The target is ribosome-recycling factor: MSNSDLEANMRKSVEATQRNFNTIRTGRANPSLLDRINVEYYGADTPLKSLASLSTPDSQTIAVQPFDMGSLALIEKAIATSDLGFTPNNDGKIIRINVPPLTEERRKEFCKLAAKYSEEGKVALRSVRRDAIDKIKKQEKEGDLSEDQSRDEQDQVQKTTDRFIAELEKHLADKEVEILKV

The starting binder is a nanobody, numbered sequentially along its chain: DVQLVESGGGLVQPGGSLRLSCAASGRTFGISIMGWFRQAPGKEREFIGAIRWGGGNTYYAVSEKGRFTISRDNSKNTLYLQMNSLRPEDTAVYYCAAIVRLSDGDYGTVDYYWGQGTLVTVSS

This is the structural model for those sequences.
Amino acid sequence: MSNSDLEANMRKSVEATQRNFNTIRTGRANPSLLDRINVEYYGADTPLKSLASLSTPDSQTIAVQPFDMGSLALIEKAIATSDLGFTPNNDGKIIRINVPPLTEERRKEFCKLAAKYSEEGKVALRSVRRDAIDKIKKQEKEGDLSEDQSRDEQDQVQKTTDRFIAELEKHLADKEVEILKV
Amino acid sequence: DVQLVESGGGLVQPGGSLRLSCAASGRTFGISIMGWFRQAPGKEREFIGAIRWGGGNTYYAVSEKGRFTISRDNSKNTLYLQMNSLRPEDTAVYYCAAIVRLSDGDYGTVDYYWGQGTLVTVSS
């Protein structure tokens, strides 16, 4: 794997983690808060946004209108059991989620979620590193790289990985400050 | 658990300077972020700035640009706030806060801690 391919794959992992961080609310109700919720629908894990229209009728409410009314109870259960800490209110047609003001308990919940997303991003970066190192070792075994060239490339892969991990840690800190200051 | 103790508050004349300290004690190895807030009488608590404990990156509220400096001494587990060119509007109780992450597995525990505050009065 070329160094530019390595950096591109690692950049994708960091960007995915940043998108997850952006789902953590520190202000107003936003449909993106529900982007990570999946619903078991006819035996398949299905994204909530594929099963329902999401809107924000006011700054503290997310409205979830199912396309299939038969899925209403399944959607309610998926929201209630999510790690986001929302309590859905089902009126028989629409599910409404109250997004309360940030309490101390909610801040702690959001910091835990940010830490979870950060660790998932680091796992993804380490997987990219492992694949790159395996490819370098195969090239050495096949005679395409000398032992010295192989070591140099492996060292470069590790240095690049460390840089992207440090970037993830900075993004986590940015999010923690956002949560703290509210 | 972590305890935060602010010190250095007091009475100072307009245009003066003051350095606040916040000493952290207890289970401090997990400190991720420390920051300063203030609350003037009759006003909501206001963010001043924060520092990333491991890396030293600083964050400031836009309104405090240029007069206040946040620093840390990791060997003493102490956060500092240097305040210059003080004005009567800076009169407030100043609070230290910390985000603490303790890992005992994949995610660990996350807690917030607040100090009890130190009063700064800027008056002739």

All structures and binding outcomes here are computed predictions, not measurements.

## Ala97 to Leu

Ala97, in the binder's CDR3 loop, only grazes the target's Leu180. What happens when it becomes Leu?

The mutant is predicted to bind far worse than the starting design, which remains the working design. No reliable bound structure emerges, so contacts cannot explain the loss, though the larger side chain may simply lack room.

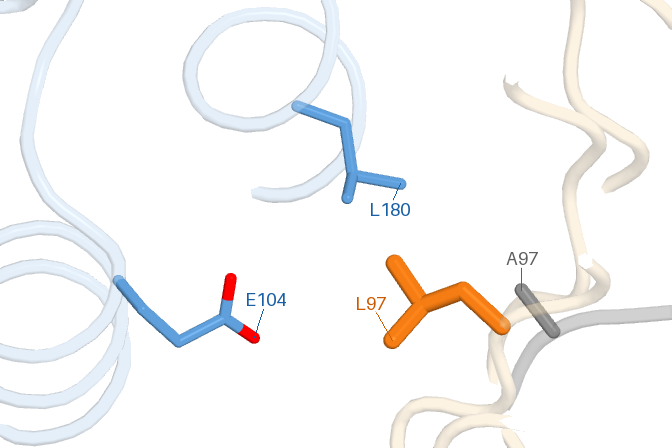
Ala97 to Leu, with the old side chain in gray, the new one in orange and target residues Glu104 and Leu180 in blue. Dashes in these pictures mark polar contacts in a single prediction; the discussion ignores those that don't recur across predictions.

## Tyr59 to His

Tyr59 in CDR2 hydrogen-bonds to the target's Asp174 and rests against both that residue and Val177. How does His fare in its place?

The result is a predicted loss, and Tyr59 stays. The mutant cannot be placed on the target with confidence. Plausibly, the shorter His cannot reproduce both the reach of the hydroxyl and the packing of the Tyr ring.

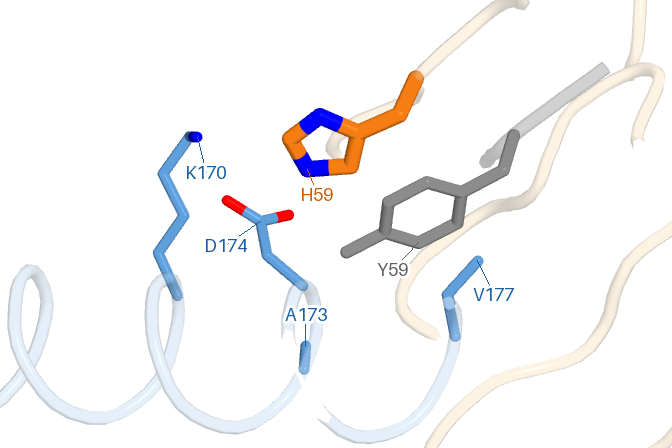
Tyr59 to His, with target residues Lys170, Ala173, Asp174 and Val177.

## Ile99 to Phe

Ile99 in CDR3 touches the target's Cys111, Glu176 and Leu180. What does changing it to Phe do?

Predicted binding is about the same, so Ile99 is retained. Phe meets Cys111 and Glu176 but not Leu180, and the binder's Ala50 loses touch with the target's Val177. The site appears to tolerate a larger hydrophobic group without rewarding it.

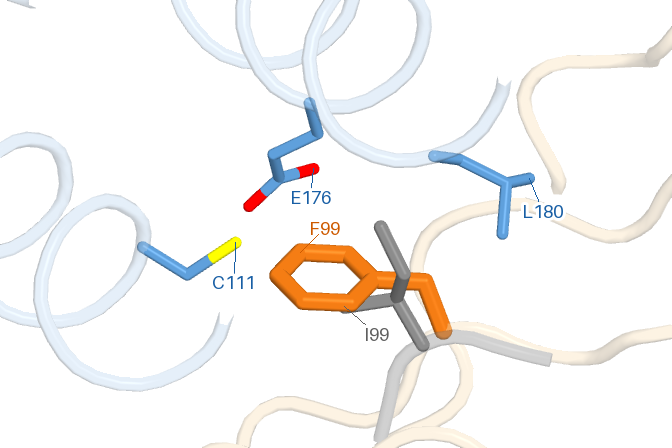
Ile99 to Phe, with target residues Cys111, Glu176 and Leu180.

## Ser32 to Arg

Ser32 in CDR1 forms a hydrogen bond with the target's Glu176. What follows if it becomes Arg?

This mutant is predicted to bind better and becomes the working design. Arg32 lies against Glu176 and forms salt bridges with it and with the target's Glu169, while the binder's Arg101 gives up its own bridge to Glu176. A long, positive side chain probably suits this acidic stretch of helix.

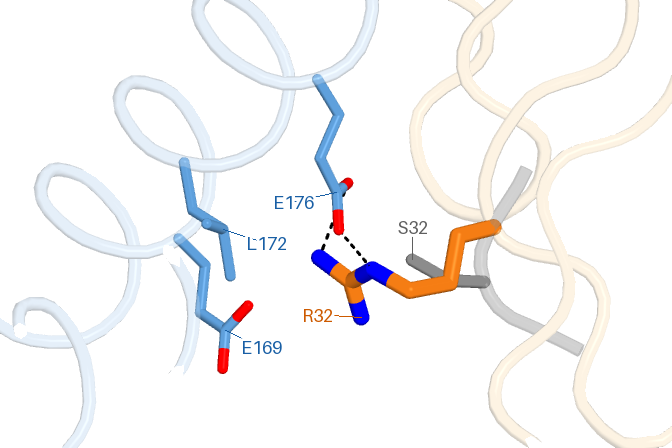
Ser32 to Arg, with target residues Glu169, Leu172 and Glu176.

## Thr109 to Ser

Thr109 in CDR3 has no lasting contact with the target. Does changing it to Ser matter?

The prediction is essentially unchanged, and the working design keeps Thr109. Ser also stays clear of the target, although the binder's Arg32 now touches the target's Leu172. The methyl group that was removed seems to contribute little.

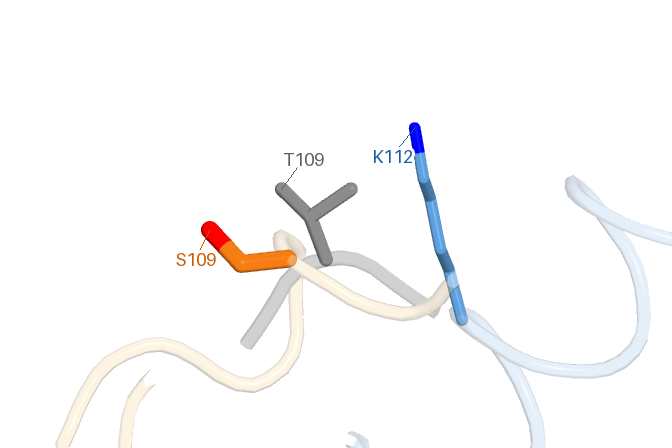
Thr109 to Ser, with target residue Lys112.

## Arg32 to Tyr

The binder's Arg32 pairs with the target's Glu169 and Glu176 and lies along the latter. How does Tyr compare?

It brings a large predicted loss, so Arg32 stays. There is no dependable model of this complex to inspect. Losing the positive charge is a likely cause, and a rigid ring may also fit poorly where small Ser and flexible Arg were both accommodated.

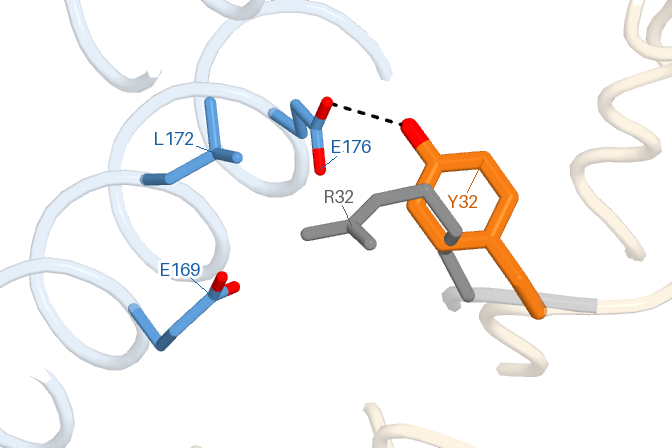
Arg32 to Tyr, with target residues Glu169, Leu172 and Glu176.

## Tyr112 to Arg

In the working design, Tyr112 of CDR3 rests on the target's Arg107, Cys111 and Leu180. What is the effect of Arg here?

The change gives a predicted gain and is carried forward. Arg112 still touches Arg107 and Leu180, and it adds a salt bridge to the target's Glu104 and a hydrogen bond to the Leu180 backbone. These bonds apparently outweigh the nearby positive charge of Arg107, the lost contact with Cys111, and the separation of the binder's Ile99 from the target's Glu176.

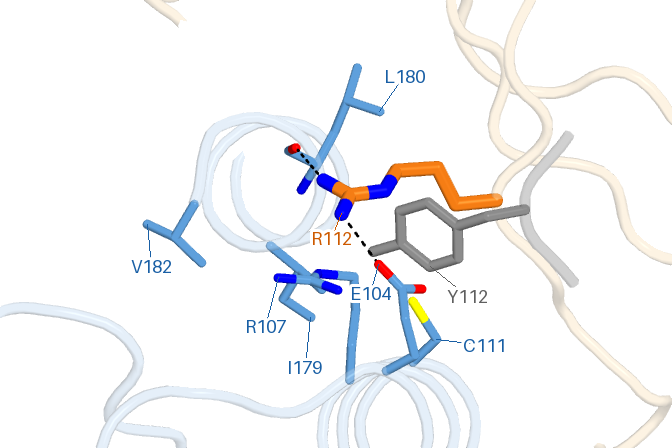
Tyr112 to Arg, with target residues Glu104, Arg107, Cys111, Ile179, Leu180 and Val182.

## Arg112 to Asn

The binder's Arg112 now engages the target's Glu104, Arg107 and Leu180. What happens with the neutral, polar Asn in its place?

The mutant is predicted to bind worse, and Arg112 is kept. Asn reaches only Arg107. Elsewhere, the binder's Ile99 gains contact with the target's Cys111 and Glu176, while the binder's Tyr107 leaves the target's Lys116. Asn cannot form the salt bridge and is probably too short for the backbone hydrogen bond.

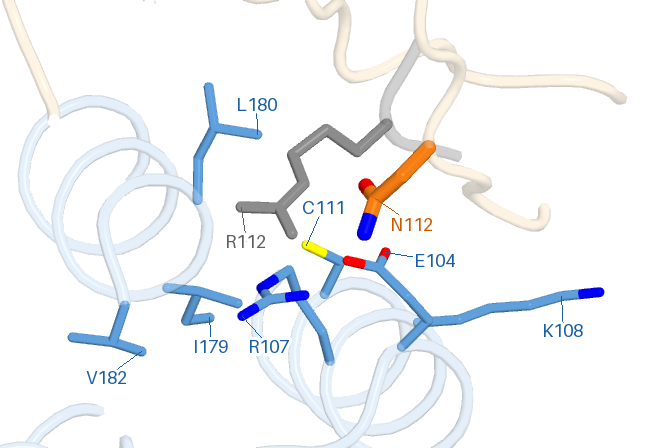
Arg112 to Asn, with target residues including Glu104, Arg107 and Leu180.

## Arg101 to Asn

In the current working design, Arg101 of CDR3 again forms a salt bridge with the target's Glu176. What does changing it to Asn do?

A predicted loss follows, so Arg101 remains. Asn makes no persistent contact with the target. This suggests that a positive charge near Glu176 is useful, even though this bridge comes and goes between models.

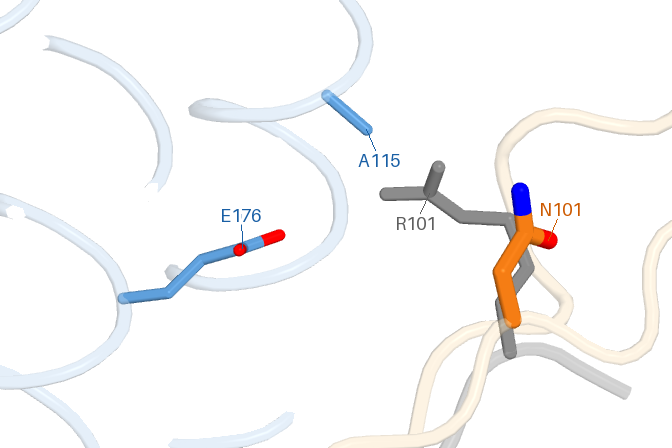
Arg101 to Asn, with target residues Ala115 and Glu176.

## Val110 to Phe

Val110 in CDR3 touches only the target's Cys111 at this stage. How does the design respond to Phe?

It is predicted to bind better, and Phe110 joins the working design. The ring spans the target's Cys111, Lys112 and Ala115. In addition, the binder's Arg52 gains a salt bridge to the target's Glu169, and the binder's Ile99 meets the target's Cys111 and Ile179. A broad, flat side chain likely covers this helix surface more fully than Val does.

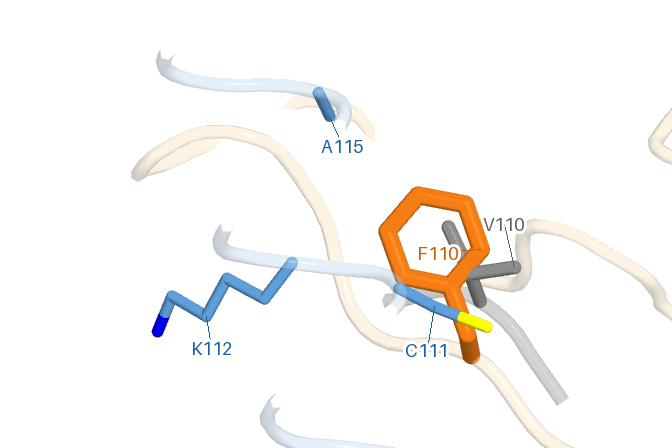
Val110 to Phe, with target residues Cys111, Lys112 and Ala115.

## Tyr107 to Ser

Tyr107 in CDR3 lies against the target's Ala115, Lys116 and Glu119. What if it becomes Ser, which also carries a hydroxyl?

The predicted loss is large, and Tyr107 stays. Ser has no stable contact with the target. The binder's Arg52 and Ile99 lose the contacts they had just gained, although its Arg32 regains a bridge to the target's Glu169. The ring seems to supply important packing and may also steady the rest of the interface.

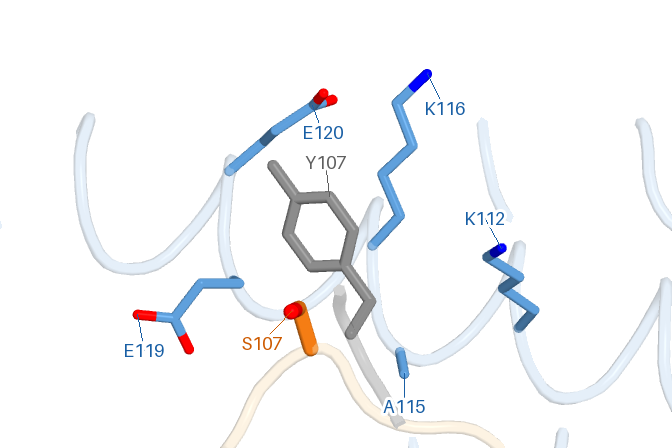
Tyr107 to Ser, with target residues Lys112, Ala115, Lys116, Glu119 and Glu120.

## Arg112 to Asp

The binder's Arg112 bridges to the target's Glu104, touches Arg107 and Leu180, and now hydrogen-bonds to the target backbone at both Leu180 and Val182. What does Asp do here?

This mutant is predicted to bind far worse and is set aside. It yields no trustworthy bound arrangement. A negative charge might seem to suit the target's Arg107, but Asp would probably be repelled by Glu104 and cannot donate hydrogen bonds from its side chain as Arg does.

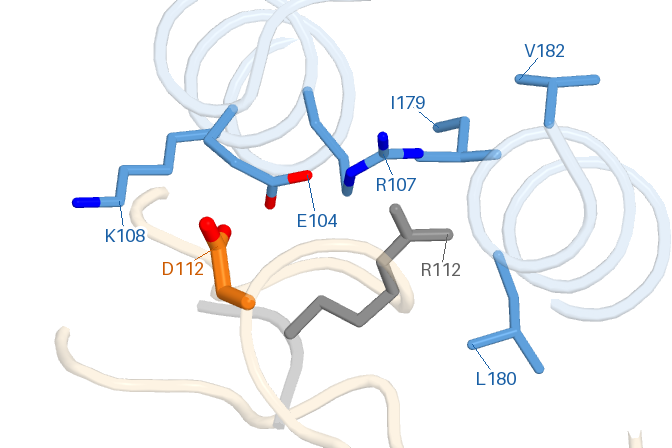
Arg112 to Asp, overlaid on the working design's bound structure, with target residues including Glu104, Arg107, Leu180 and Val182.

## Phe110 to Ile

The binder's Phe110 covers the target's Cys111, Lys112 and Ala115. How does the branched, hydrophobic Ile compare?

The outcome is a predicted loss, so Phe110 is retained. Ile touches only Cys111. The binder's Ile99 loses its own contact with that residue, and the binder's Asp106 loses a salt bridge to the target's Lys112. Hydrophobicity alone appears insufficient without the ring's reach.

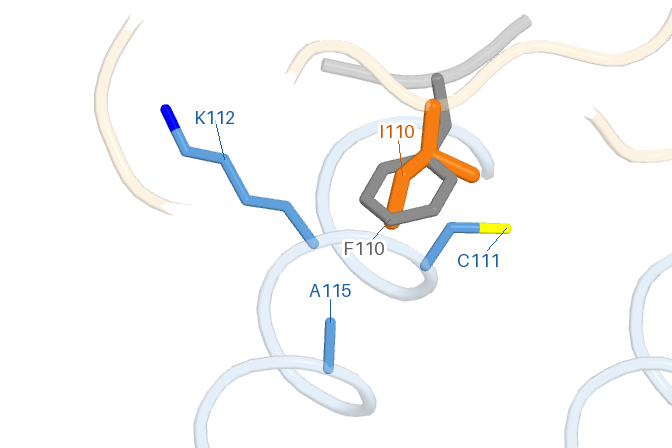
Phe110 to Ile, with target residues Cys111, Lys112 and Ala115.

## Phe110 to Glu

The target patch under the binder's Phe110 includes the positive Lys112 as well as Cys111 and Ala115. What happens when Phe110 becomes Glu?

The design is predicted to bind far worse, and the change is dropped. Glu touches only Cys111 and, instead of pairing with Lys112, sits near the target's negative Glu176. The binder's Arg32 takes over the bridge to the target's Glu169 from Arg52, and its Ile99 parts from the target's Cys111 and Ile179. Charge repulsion probably adds to the cost of lost packing.

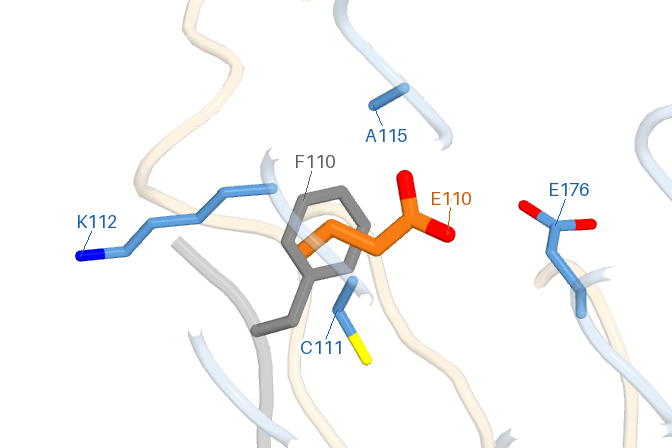
Phe110 to Glu, with target residues Cys111, Lys112, Ala115 and Glu176.

## Phe110 to Leu

Leu is nonpolar and branches at the same carbon as Phe. What results when it replaces the binder's Phe110 over the target's Cys111, Lys112 and Ala115?

There is a large predicted loss, and Phe110 stays. Leu reaches only Cys111, and the binder's Ala50, Tyr59 and Ile99 lose packing against the target's Val177, Asp174 and Cys111, respectively. The ring's breadth again seems to matter, though the contacts do not clearly explain why Leu fares worse than Ile.

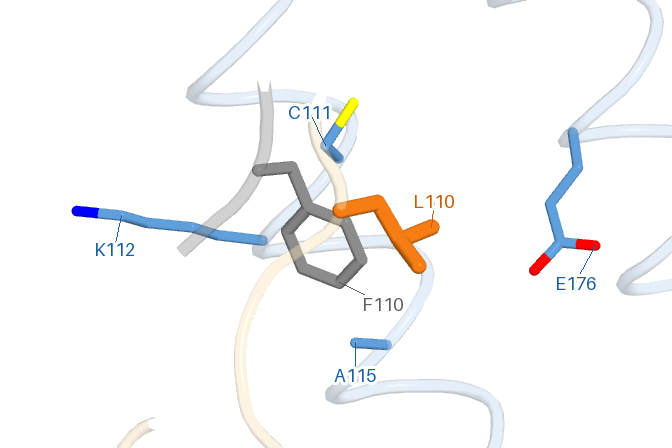
Phe110 to Leu, with target residues Cys111, Lys112, Ala115 and Glu176.

## What the predictions favor

The best design of the series carries Ser32 to Arg, Val110 to Phe and Tyr112 to Arg. It is predicted to bind far better than the start, and its interface is modelled with moderate confidence.

Its sequence is: DVQLVESGGGLVQPGGSLRLSCAASGRTFGIRIMGWFRQAPGKEREFIGAIRWGGGNTYYAVSEKGRFTISRDNSKNTLYLQMNSLRPEDTAVYYCAAIVRLSDGDYGTFDRYWGQGTLVTVSS

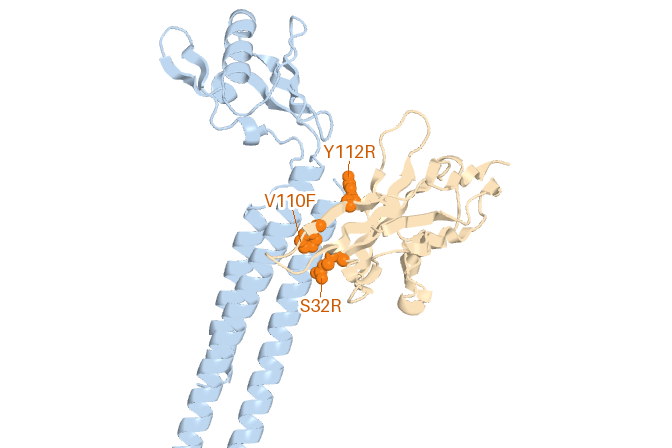
The final complex, with the target in pale blue, the binder in pale orange and the changed side chains Arg32, Phe110 and Arg112 as orange spheres.

The predictions favor long, positive side chains facing the glutamates of this largely helical site. Binder Arg32 pairs with target Glu176, binder Arg52 with target Glu169, and binder Arg112 with target Glu104 while also bonding to the backbone at the target's C-terminal end. Arg is also preferred to Asn at binder position 101, although it shows no steady contact in the final model.

They also favor aromatic rings at binder positions 107 and 110, where Tyr and Phe together cover the target helix from Cys111 to Glu119, and Tyr over His at position 59, beside the target's Asp174. Binder position 99 accepts either hydrophobic residue tried, Ile or Phe. The binder's Ile33, Phe37, Phe47 and Ala50 add packing, and its Asp106 and Asp111 pair with target lysines, but none of these was varied.

In the binder, the predictions argue against enlarging Ala97 to Leu, placing Tyr at 32, shortening Arg112 to Asn, putting an acid at 110 or 112, and removing the ring at 107 or 110. At position 110, even the hydrophobic Val, Ile and Leu fall short of Phe.